# A nanobody against the helices and strand edge of a DUF5615 family protein

This site asked a binder to handle two kinds of chemistry at once. On the target, a DUF5615 family PIN-like protein from Synechococcales, one helix mixed greasy side chains with glutamines, while a nearby strand offered backbone hydrogen-bonding groups. The problem was to cover the nonpolar surface without leaving polar groups unpaired. All structures and binding outcomes here were computed, and none was measured.

Target sequence: MHVGLAGAKDAAVFAHALARDQIVVTVNVGDFIRLAATIEVHPGVIALREAGLSAEQQWLRVQSACQLIQQRKDTDLINRVLEIQSEAVDVWHEIPAS

Starting nanobody: QVQLQESGGGLVQPGGSLRLSCTASESISSLFFIGWYRQISGKERELVARIWIRNGDIDYSDSVKGRFTITRDNTKNTVYLQMNSLKRGDTAVYYCNAMELPGFILLQIWGQGTQVTVSS

In silico complex, binder last:
Amino acid sequence: MHVGLAGAKDAAVFAHALARDQIVVTVNVGDFIRLAATIEVHPGVIALREAGLSAEQQWLRVQSACQLIQQRKDTDLINRVLEIQSEAVDVWHEIPAS
Amino acid sequence: QVQLQESGGGLVQPGGSLRLSCTASESISSLFFIGWYRQISGKERELVARIWIRNGDIDYSDSVKGRFTITRDNTKNTVYLQMNSLKRGDTAVYYCNAMELPGFILLQIWGQGTQVTVSS
């Protein structure tokens, strides 16, 4: 599995996910943080920071993100961007804040 | 999109056993996880058991540990929940649940549910 999005289509991908209350998985971390900041409520974004990952490596990173989400009491990602920086490093962004 | 169909629910006495089946419309090898949640009347859905497909890790809720076993048959695209030593508190609608990534949208999938009733 390769998680990559066509460049100018990021806003359309995000709009599609918003309409369906679905989480986006992206490698365009900055673009999706900016998009998420413009939305009052969104279902969440999983963002992969690492460049050059194979399809198998991307799958494993997404699986790890899913496991982190499933460990939470509320098990959702509403108004959060979960950034996976490496195999063992994750950063949780509240976007938009408040 | 994968579709899930449950079967095997029914009425059973306390201490009895049932086996639930969940058949996926496509290969379960492509899923992140597949498993079972249940909804006890008046409560929110809660995890029962889940298999993480690639690494084989299994999660069980504390309330079912030692009594329920989740297994899979990849050739039939089916997962099973063997429920032993059933208690009245296990009465619930049991839902098959999975997670897939078709493209770049993470999709949680639910079956329609099957009723399990533990009563004498």
């Amino acid at each position: 599995m390769h998680v990559g999005l066509a460049g100018a289509k990021d806003a359309a991908v995000f709009a599609h996910a918003l309409a369906r209350d679905q989480i986006v998985v992206t490698v365009n971390v900055g673009d999706f943080i900016r998009l998420a900041a413009t939305i009052e409520v969104h279902p969440g974004v999983i963002a992969l920071r690492e460049a050059g990952l194979s399809a198998e490596q991307q799958w494993l990173r997404v699986q790890s993100a899913c496991q982190l989400i499933q460990q939470r009491k509320d098990t959702d990602l509403i108004n959060r961007v979960l950034e996976i920086q490496s195999e063992a490093v994750d950063v949780w962004h509240e976007i938009p804040a408040s | 999109q994968v579709q899930l169909q449950e079967s095997g629910g029914g009425l059973v006495q306390p201490g009895g056993s049932l086996r639930l089946s969940c058949t996926a419309s496509e290969s379960i090898s492509s899923l992140f996880f597949i498993g079972w949640y249940r909804q006890i009347s008046g409560k929110e859905r809660e995890l029962v058991a889940r298999i993480w497909i690639r690494n084989g890790d299994i999660d069980y809720s504390d309330s079912v540990k030692g009594r329920f076993t989740i297994t899979r048959d990849n050739t039939k695209n089916t997962v099973y929940l063997q429920m032993n030593s059933l208690k009245r508190g296990d009465t619930a609608v049991y839902y098959c649940n999975a997670m897939e990534l078709p493209g770049f949208i993470l999709l949680q999938i639910w079956g329609q549910g099957t009723q399990v009733t533990v009563s004498s």

Numbering is sequential along each chain, without antibody conventions. Swaps were always in the binder, and each candidate was built on and compared with the working design, the best so far.

Initially, CDR1 and CDR2 faced the target helix bearing W59, V62, Q63, C66, Q67 and Q70. In CDR3, F104 and L106 paired their backbones with target V25 and I23.

## The helix face and the neighboring strand

The first candidate was L31E + L101A. Binder L31 grazed target W59, and L101 rested on target V25. The variant was predicted to bind far less avidly than the working design, and no reliable pose emerged. A charge beside the indole, lost nonpolar bulk, or both could have been responsible.

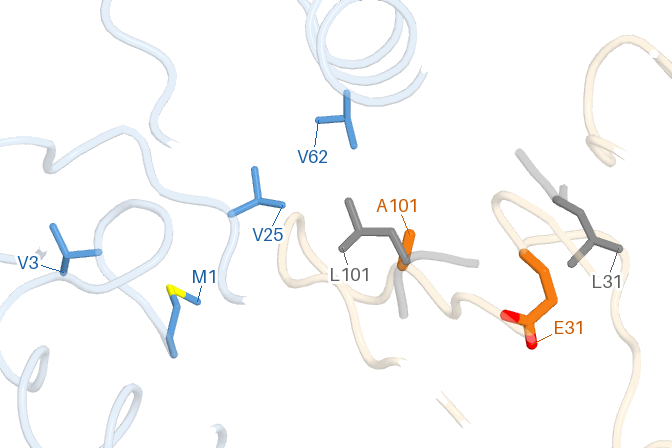
L101A and L31E near target M1, V3, V25 and V62, with old side chains gray, new ones orange and target residues blue. Here and below, any dashes link polar atoms that lie close in one sampled model; the text goes by what most predictions agree on, which may be fewer bonds.

L31F + L106I changed the same leucine near target W59, plus the one lying against target I23 and C66. The swaps were expected to leave binding essentially unchanged, and neither was kept. F31 remained peripheral. I106 traded C66 for target V25 but held its backbone bond to I23, which needs no particular side chain.

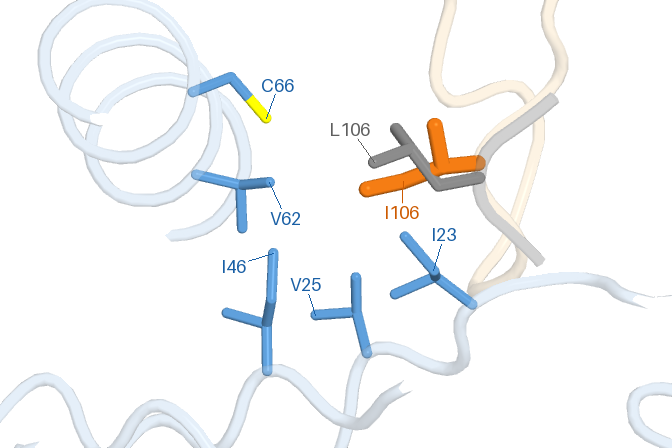
L106I with target I23, V25, V62 and C66.

In R54T + N55L, the arginine had formed a salt bridge with target E56 and leaned on W59, while the asparagine skimmed target Q63 and Q67. Predicted affinity sank far below the working design's, with no dependable pose. Threonine has neither arginine's charge nor its reach, and leucine's side chain cannot hydrogen-bond to glutamines, so either might have hurt.

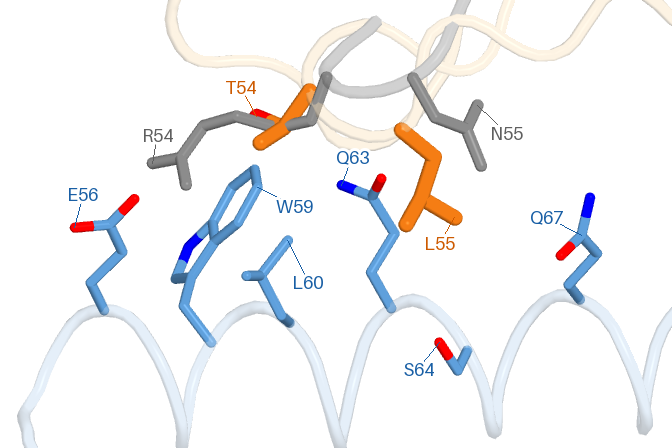
R54T and N55L near target E56, W59, Q63 and Q67.

W52T + I105N replaced a tryptophan spread over target Q63, C66, Q67 and Q70, and an isoleucine against target H16, A17 and Q22. This variant was computed to bind less avidly. T52 only brushed Q63. N105 hydrogen-bonded to Q22 but left H16 and A17, and binder F104 lost its backbone bond. The new polar contact apparently could not repay those losses.

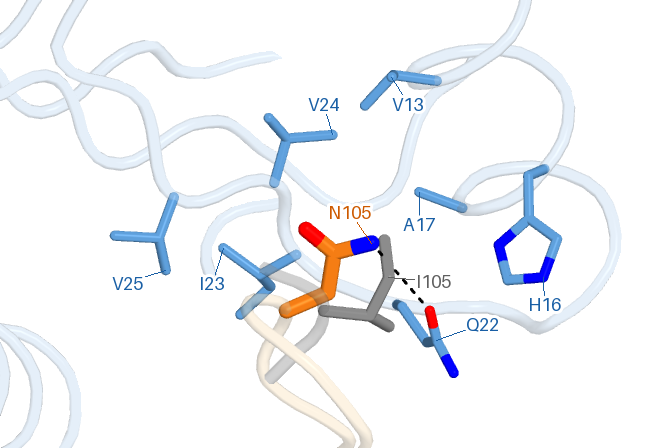
I105N with target H16, A17, Q22 and V25.

I105M + L106M altered the neighbors touching target H16, A17 and Q22, and I23 and C66, respectively. Modelled binding was about the same, so the working design stood. In a shifted pose, M105 still covered H16 and A17, and M106 kept the backbone bond. Flexible nonpolar chains seemed adequate substitutes here.

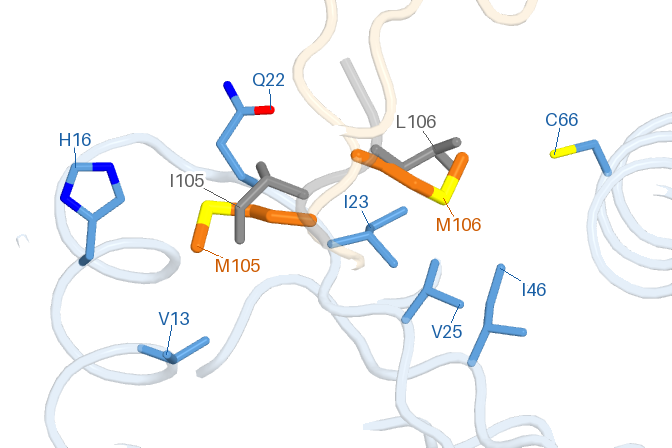
L106M and I105M near target H16, Q22, I23 and V25.

F32S + I105Q changed the ring seated on target W59, V62 and Q63, along with the isoleucine beside target H16 and A17. Affinity was predicted to fall steeply, and the binder could not be placed with confidence. Both swaps put polar groups on largely nonpolar patches, a plausible but shared cause.

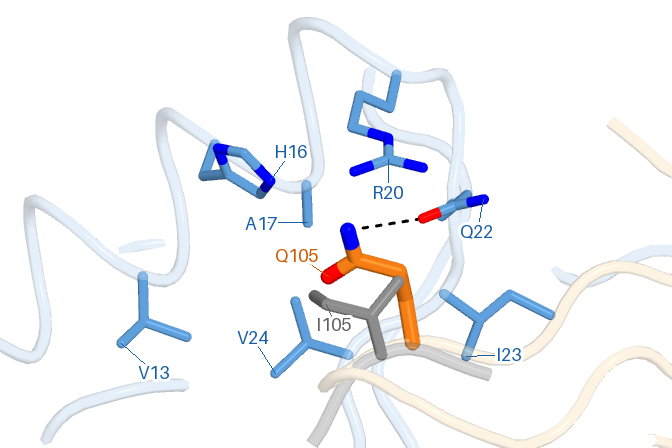
I105Q with target V13, H16, A17 and Q22.

R50F + L101I replaced the arginine hydrogen-bonded to target Q70 and the leucine on target V25. The variant was expected to bind about as well as the working design and was not adopted. The pose moved, F50 scarcely reached Q70, and I101 had no lasting contact. Binder F32 and F33 settled onto target C66, perhaps compensating.

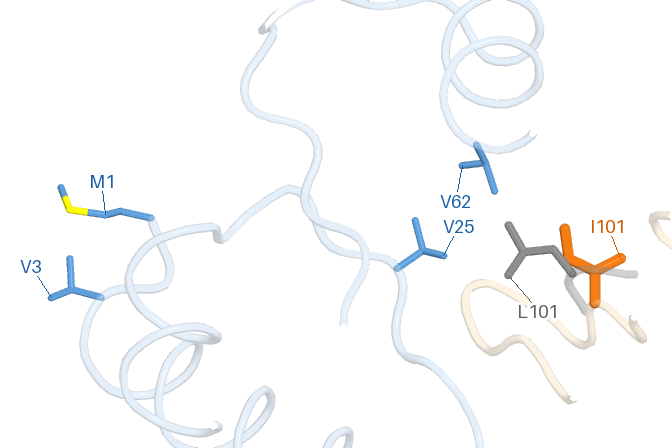
L101I near target M1, V3, V25 and V62.

## The nonpolar patch around target W59 and V62

F32Y + L101G changed the side chains covering target W59, V62 and Q63, and target V25. The pair was predicted to weaken binding. With the binder repositioned, Y32 kept W59 and V62 but lost Q63, and G101 made no stable contact. The hydroxyl may have fitted poorly, or glycine may have loosened CDR3.

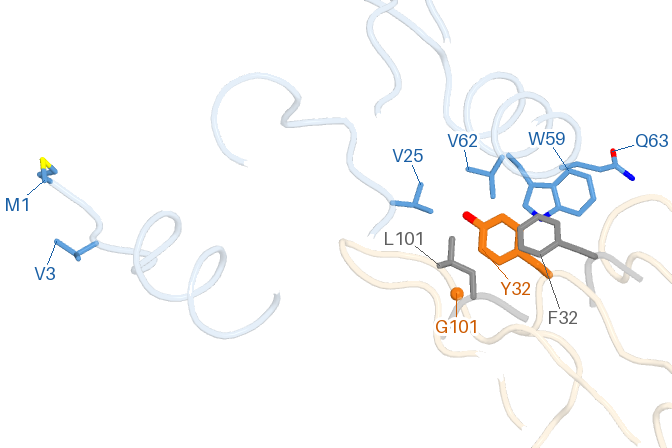
F32Y and L101G near target V25, W59, V62 and Q63.

F32L + R54S involved two residues touching target W59, the arginine also pairing with target E56. Computed affinity dropped below the working design's, and the pose was uncertain. Leucine preserved nonpolar character with less surface, while serine gave up the salt bridge; their effects could not be separated.

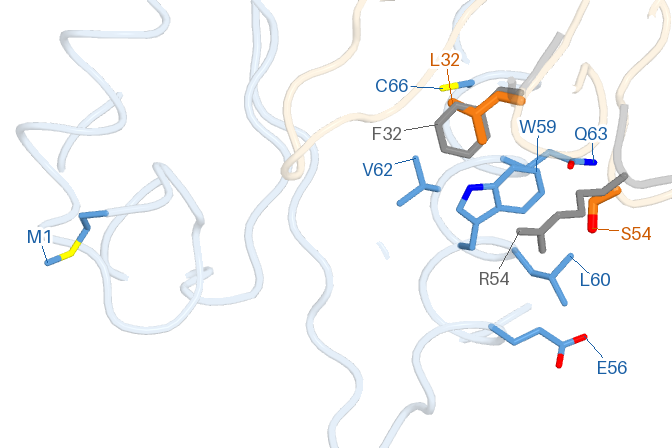
F32L and R54S near target E56, W59, V62 and Q63.

W52S + L101Y exchanged the tryptophan spanning target Q63 to Q70 and the leucine against target V25. This candidate was predicted to bind much less avidly, without a trustworthy pose. Serine probably left the helix uncovered, and tyrosine may have been too bulky beside the strand.

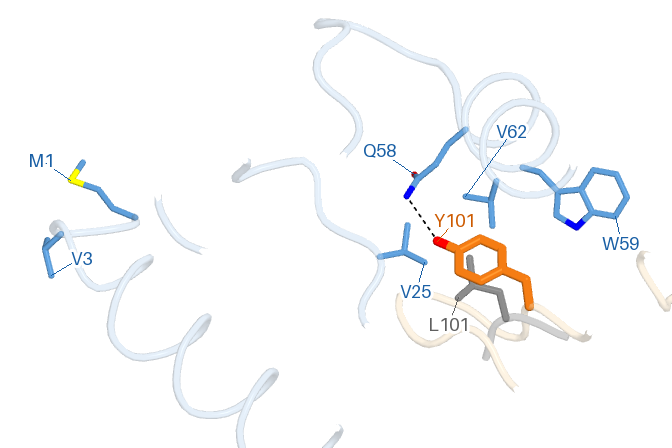
L101Y with target V3, V25, W59 and V62.

F32R + L101Y combined that same replacement of the leucine on target V25 with a swap of the ring on target W59 and V62. Binding was expected to be far weaker, and again no convincing complex formed. Burying a charge there would be costly, although Y101 remained a suspect too.

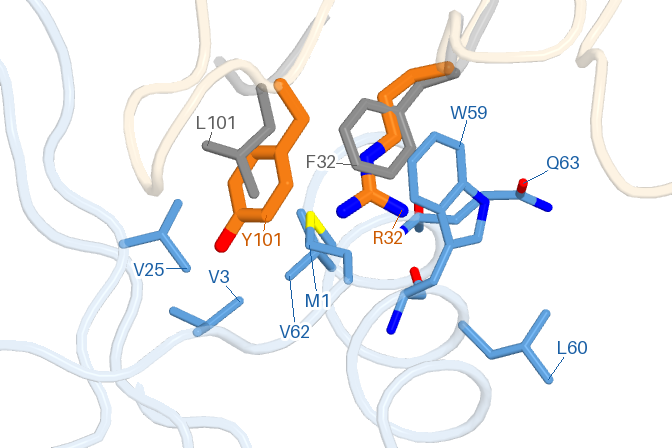
F32R and L101Y, laid onto the earlier design's pose, near target V25, W59, V62 and Q63.

L31T + F32M changed the leucine at the edge of target W59 and the phenylalanine against W59, V62 and Q63. Predicted affinity stayed roughly level, and the starting sequence remained the working design. T31 lost touch with the target, whereas M32 retained the ring's partners. A long nonpolar chain could apparently stand in for phenylalanine.

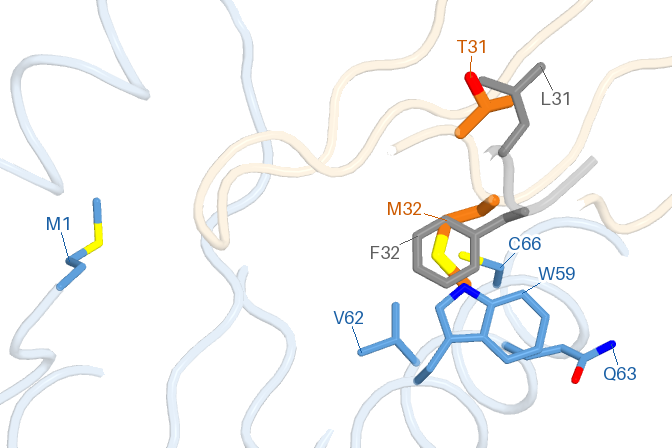
F32M and L31T near target W59, V62, Q63 and C66.

## CDR2 on the glutamines and CDR3 along the strand

W52Y + F104V replaced the tryptophan over target Q63, C66, Q67 and Q70, and the phenylalanine that touched target L5 and V13 while pairing with V25. The variant was predicted to bind more avidly and became the working design. The pose shifted: Y52 lay against W59 and Q63, binder R50 hydrogen-bonded to the C66 backbone, and framework L47 met Q70. V104 kept only the backbone bond. Smaller side chains may have allowed better seating, though neither swap was tested alone.

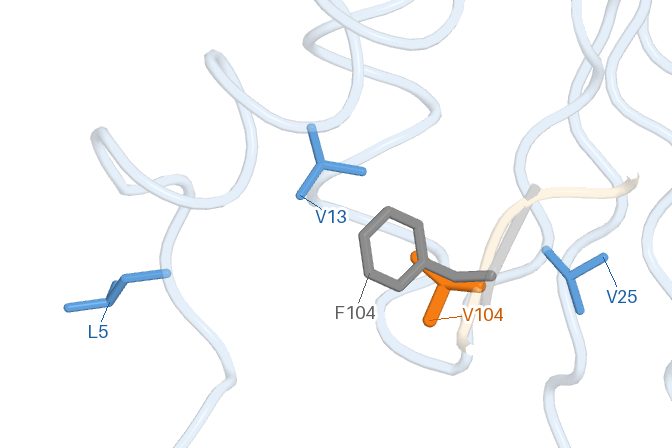
F104V with target L5, V13 and V25.

F32Y + R50T then changed the ring on target W59, V62 and Q63 and the arginine now bonded to target C66. The pair was expected to make binding much weaker. Y32 again lost Q63, and T50 just grazed target Q70. Binder Y52 gained a hydrogen bond to Q70 but left W59. Poorer coverage of the helix was a likely cost.

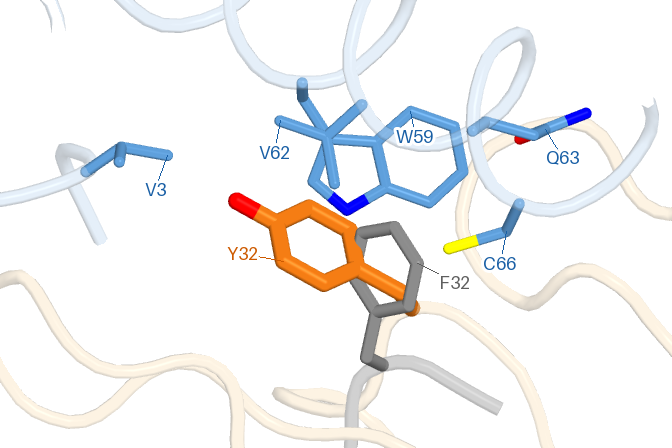
F32Y with target W59, V62, Q63 and C66.

F32N + D59K paired a swap of that ring on target W59 with one of binder D59, which by now hydrogen-bonded to target Q67. Modelled affinity fell far below the working design's, leaving no credible pose. Asparagine offers little nonpolar surface, and lysine cannot accept a hydrogen bond as aspartate does; both probably counted against it.

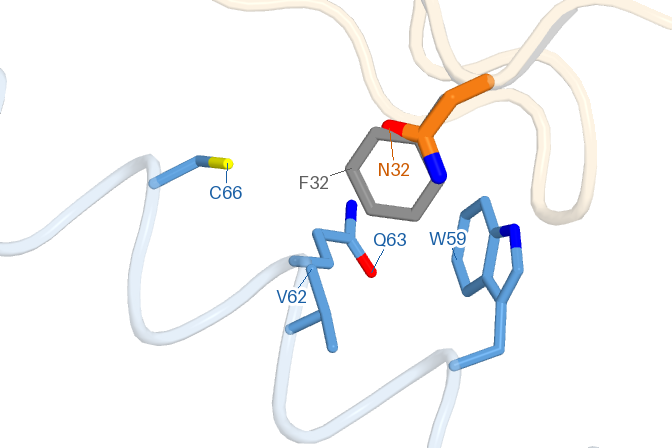
F32N, laid onto the earlier design's pose, with target W59, V62, Q63 and C66.

I105Y + L107S changed an isoleucine then touching target H16 and Q22, and a leucine also against Q22. This variant was predicted to bind more avidly, and both swaps were carried forward. Y105 spread across target V13, H16, A17, Q22 and V24, while S107 stayed against Q22. The ring's wider coverage was an attractive explanation, but serine may also have suited its polar neighbor.

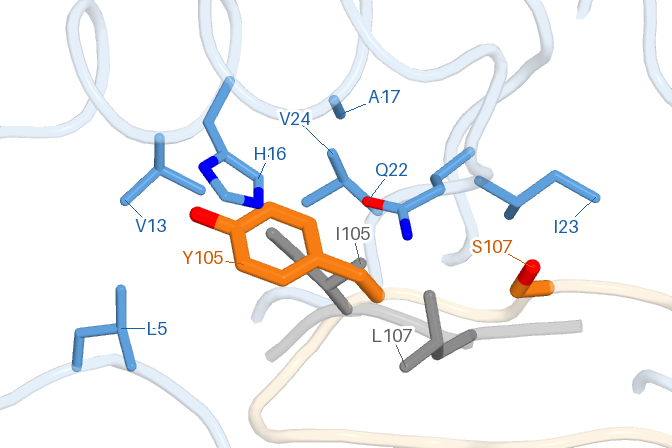
I105Y and L107S near target V13, H16, A17, Q22 and V24.

F33L + R50N replaced a ring now resting on target C66 and the arginine bonded to that residue's backbone. The swaps were expected to tighten binding and joined the working design. L33 retained C66, N50 hydrogen-bonded to target Q70, and binder Y52 also reached C66. Binder S107 gained a hydrogen bond to target Q22, although Y105 left V24. Asparagine plausibly supplied an amide partner for Q70 that neither phenylalanine nor threonine had offered.

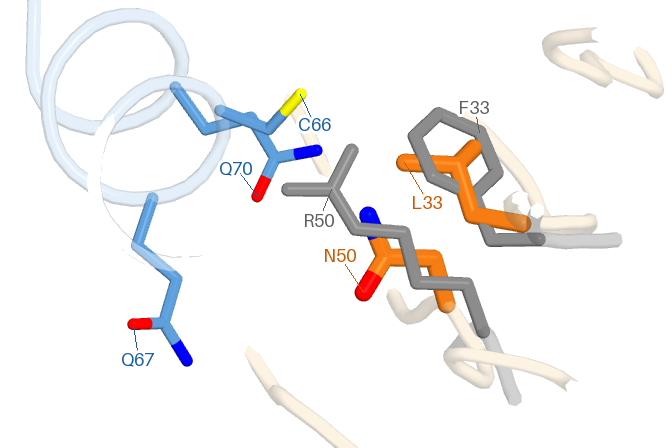
R50N and F33L near target C66, Q67 and Q70.

D57N + L101A altered an aspartate hydrogen-bonded to target Q63 and a leucine now only skimming target V25 and V62. Predicted affinity slipped below the working design's. N57 lost the hydrogen bond, A101 had no persistent contact, and binder L33 left target C66. The carboxylate may have been the better acceptor, or L101 may have supported its loop.

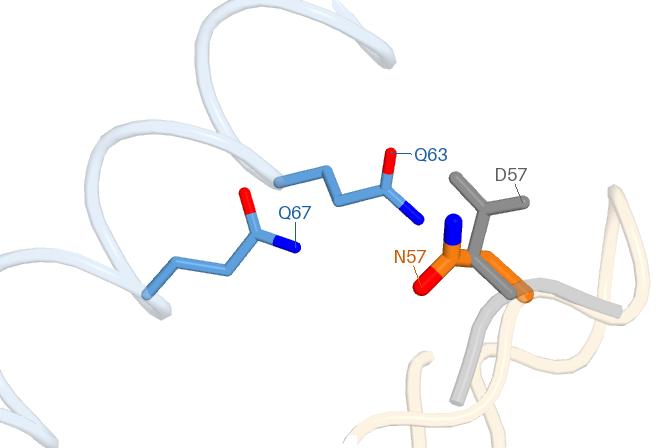
D57N with target Q63 and Q67.

N55Q + D57G changed two residues hydrogen-bonded to target Q63, the asparagine also lying against target W59. The variant was computed to bind far less avidly. Q55 touched W59 and target L60, but neither new residue bonded to Q63, and binder Y52 lost W59 and C66. Those polar contacts had probably helped hold CDR2 in place.

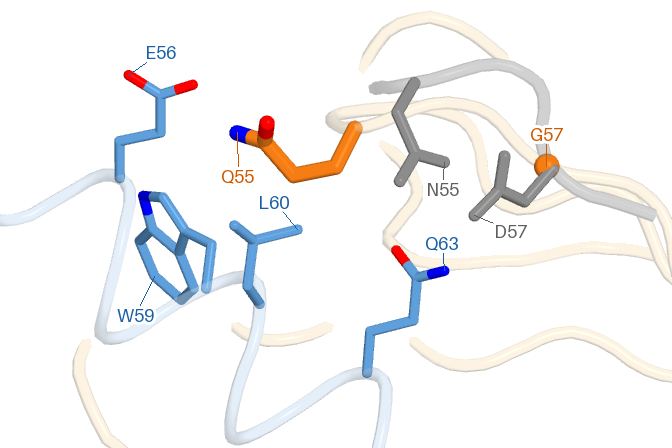
N55Q and D57G near target E56, W59, L60 and Q63.

## The assembled interface

The best design carried F33L + R50N + W52Y + F104V + I105Y + L107S. It was predicted to bind far better than the starting nanobody, with a confidently modelled interface that included framework contacts to target Q70, K73, D74 and T75.

Final sequence: QVQLQESGGGLVQPGGSLRLSCTASESISSLFLIGWYRQISGKERELVANIYIRNGDIDYSDSVKGRFTITRDNTKNTVYLQMNSLKRGDTAVYYCNAMELPGVYLSQIWGQGTQVTVSS

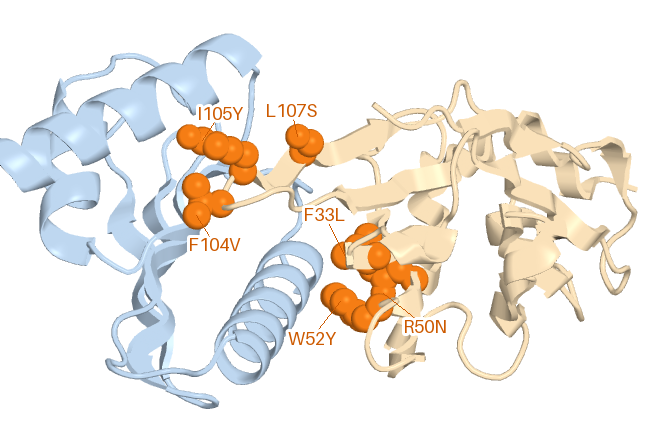
The whole final complex, with the target pale blue, the binder pale orange and side chains differing from the start shown as orange spheres.

## What the target wants

With the caveat that every swap came in a pair, the predictions favored nonpolar cover on the helix around target W59, V62 and C66. That meant phenylalanine at binder 32, with methionine tolerated, leucine at 33, and an aromatic at 52, where tyrosine eventually also hydrogen-bonded to target Q70. Around this core they favored short polar partners for the target's glutamines: binder N55 and D57 for Q63, D59 for Q67, and N50 for Q70. Binder R54 was best retained, although it ended against target W59 without its original salt bridge.

Along the strand, the predictions favored preserving the backbone bonds from binder 104 and 106 to target V25 and I23. Valine sufficed at 104, and several aliphatic chains served at 106. Tyrosine at 105 covered target V13, H16 and A17, with S107 bonding to target Q22.

The predictions disfavored candidates with polar or charged residues, tyrosine or leucine at binder 32, small residues at 52 or 54, amides at 105, or altered partners for target Q63 and Q67. Binder 101 made little contact, yet only candidates with leucine or isoleucine there held their predicted affinity.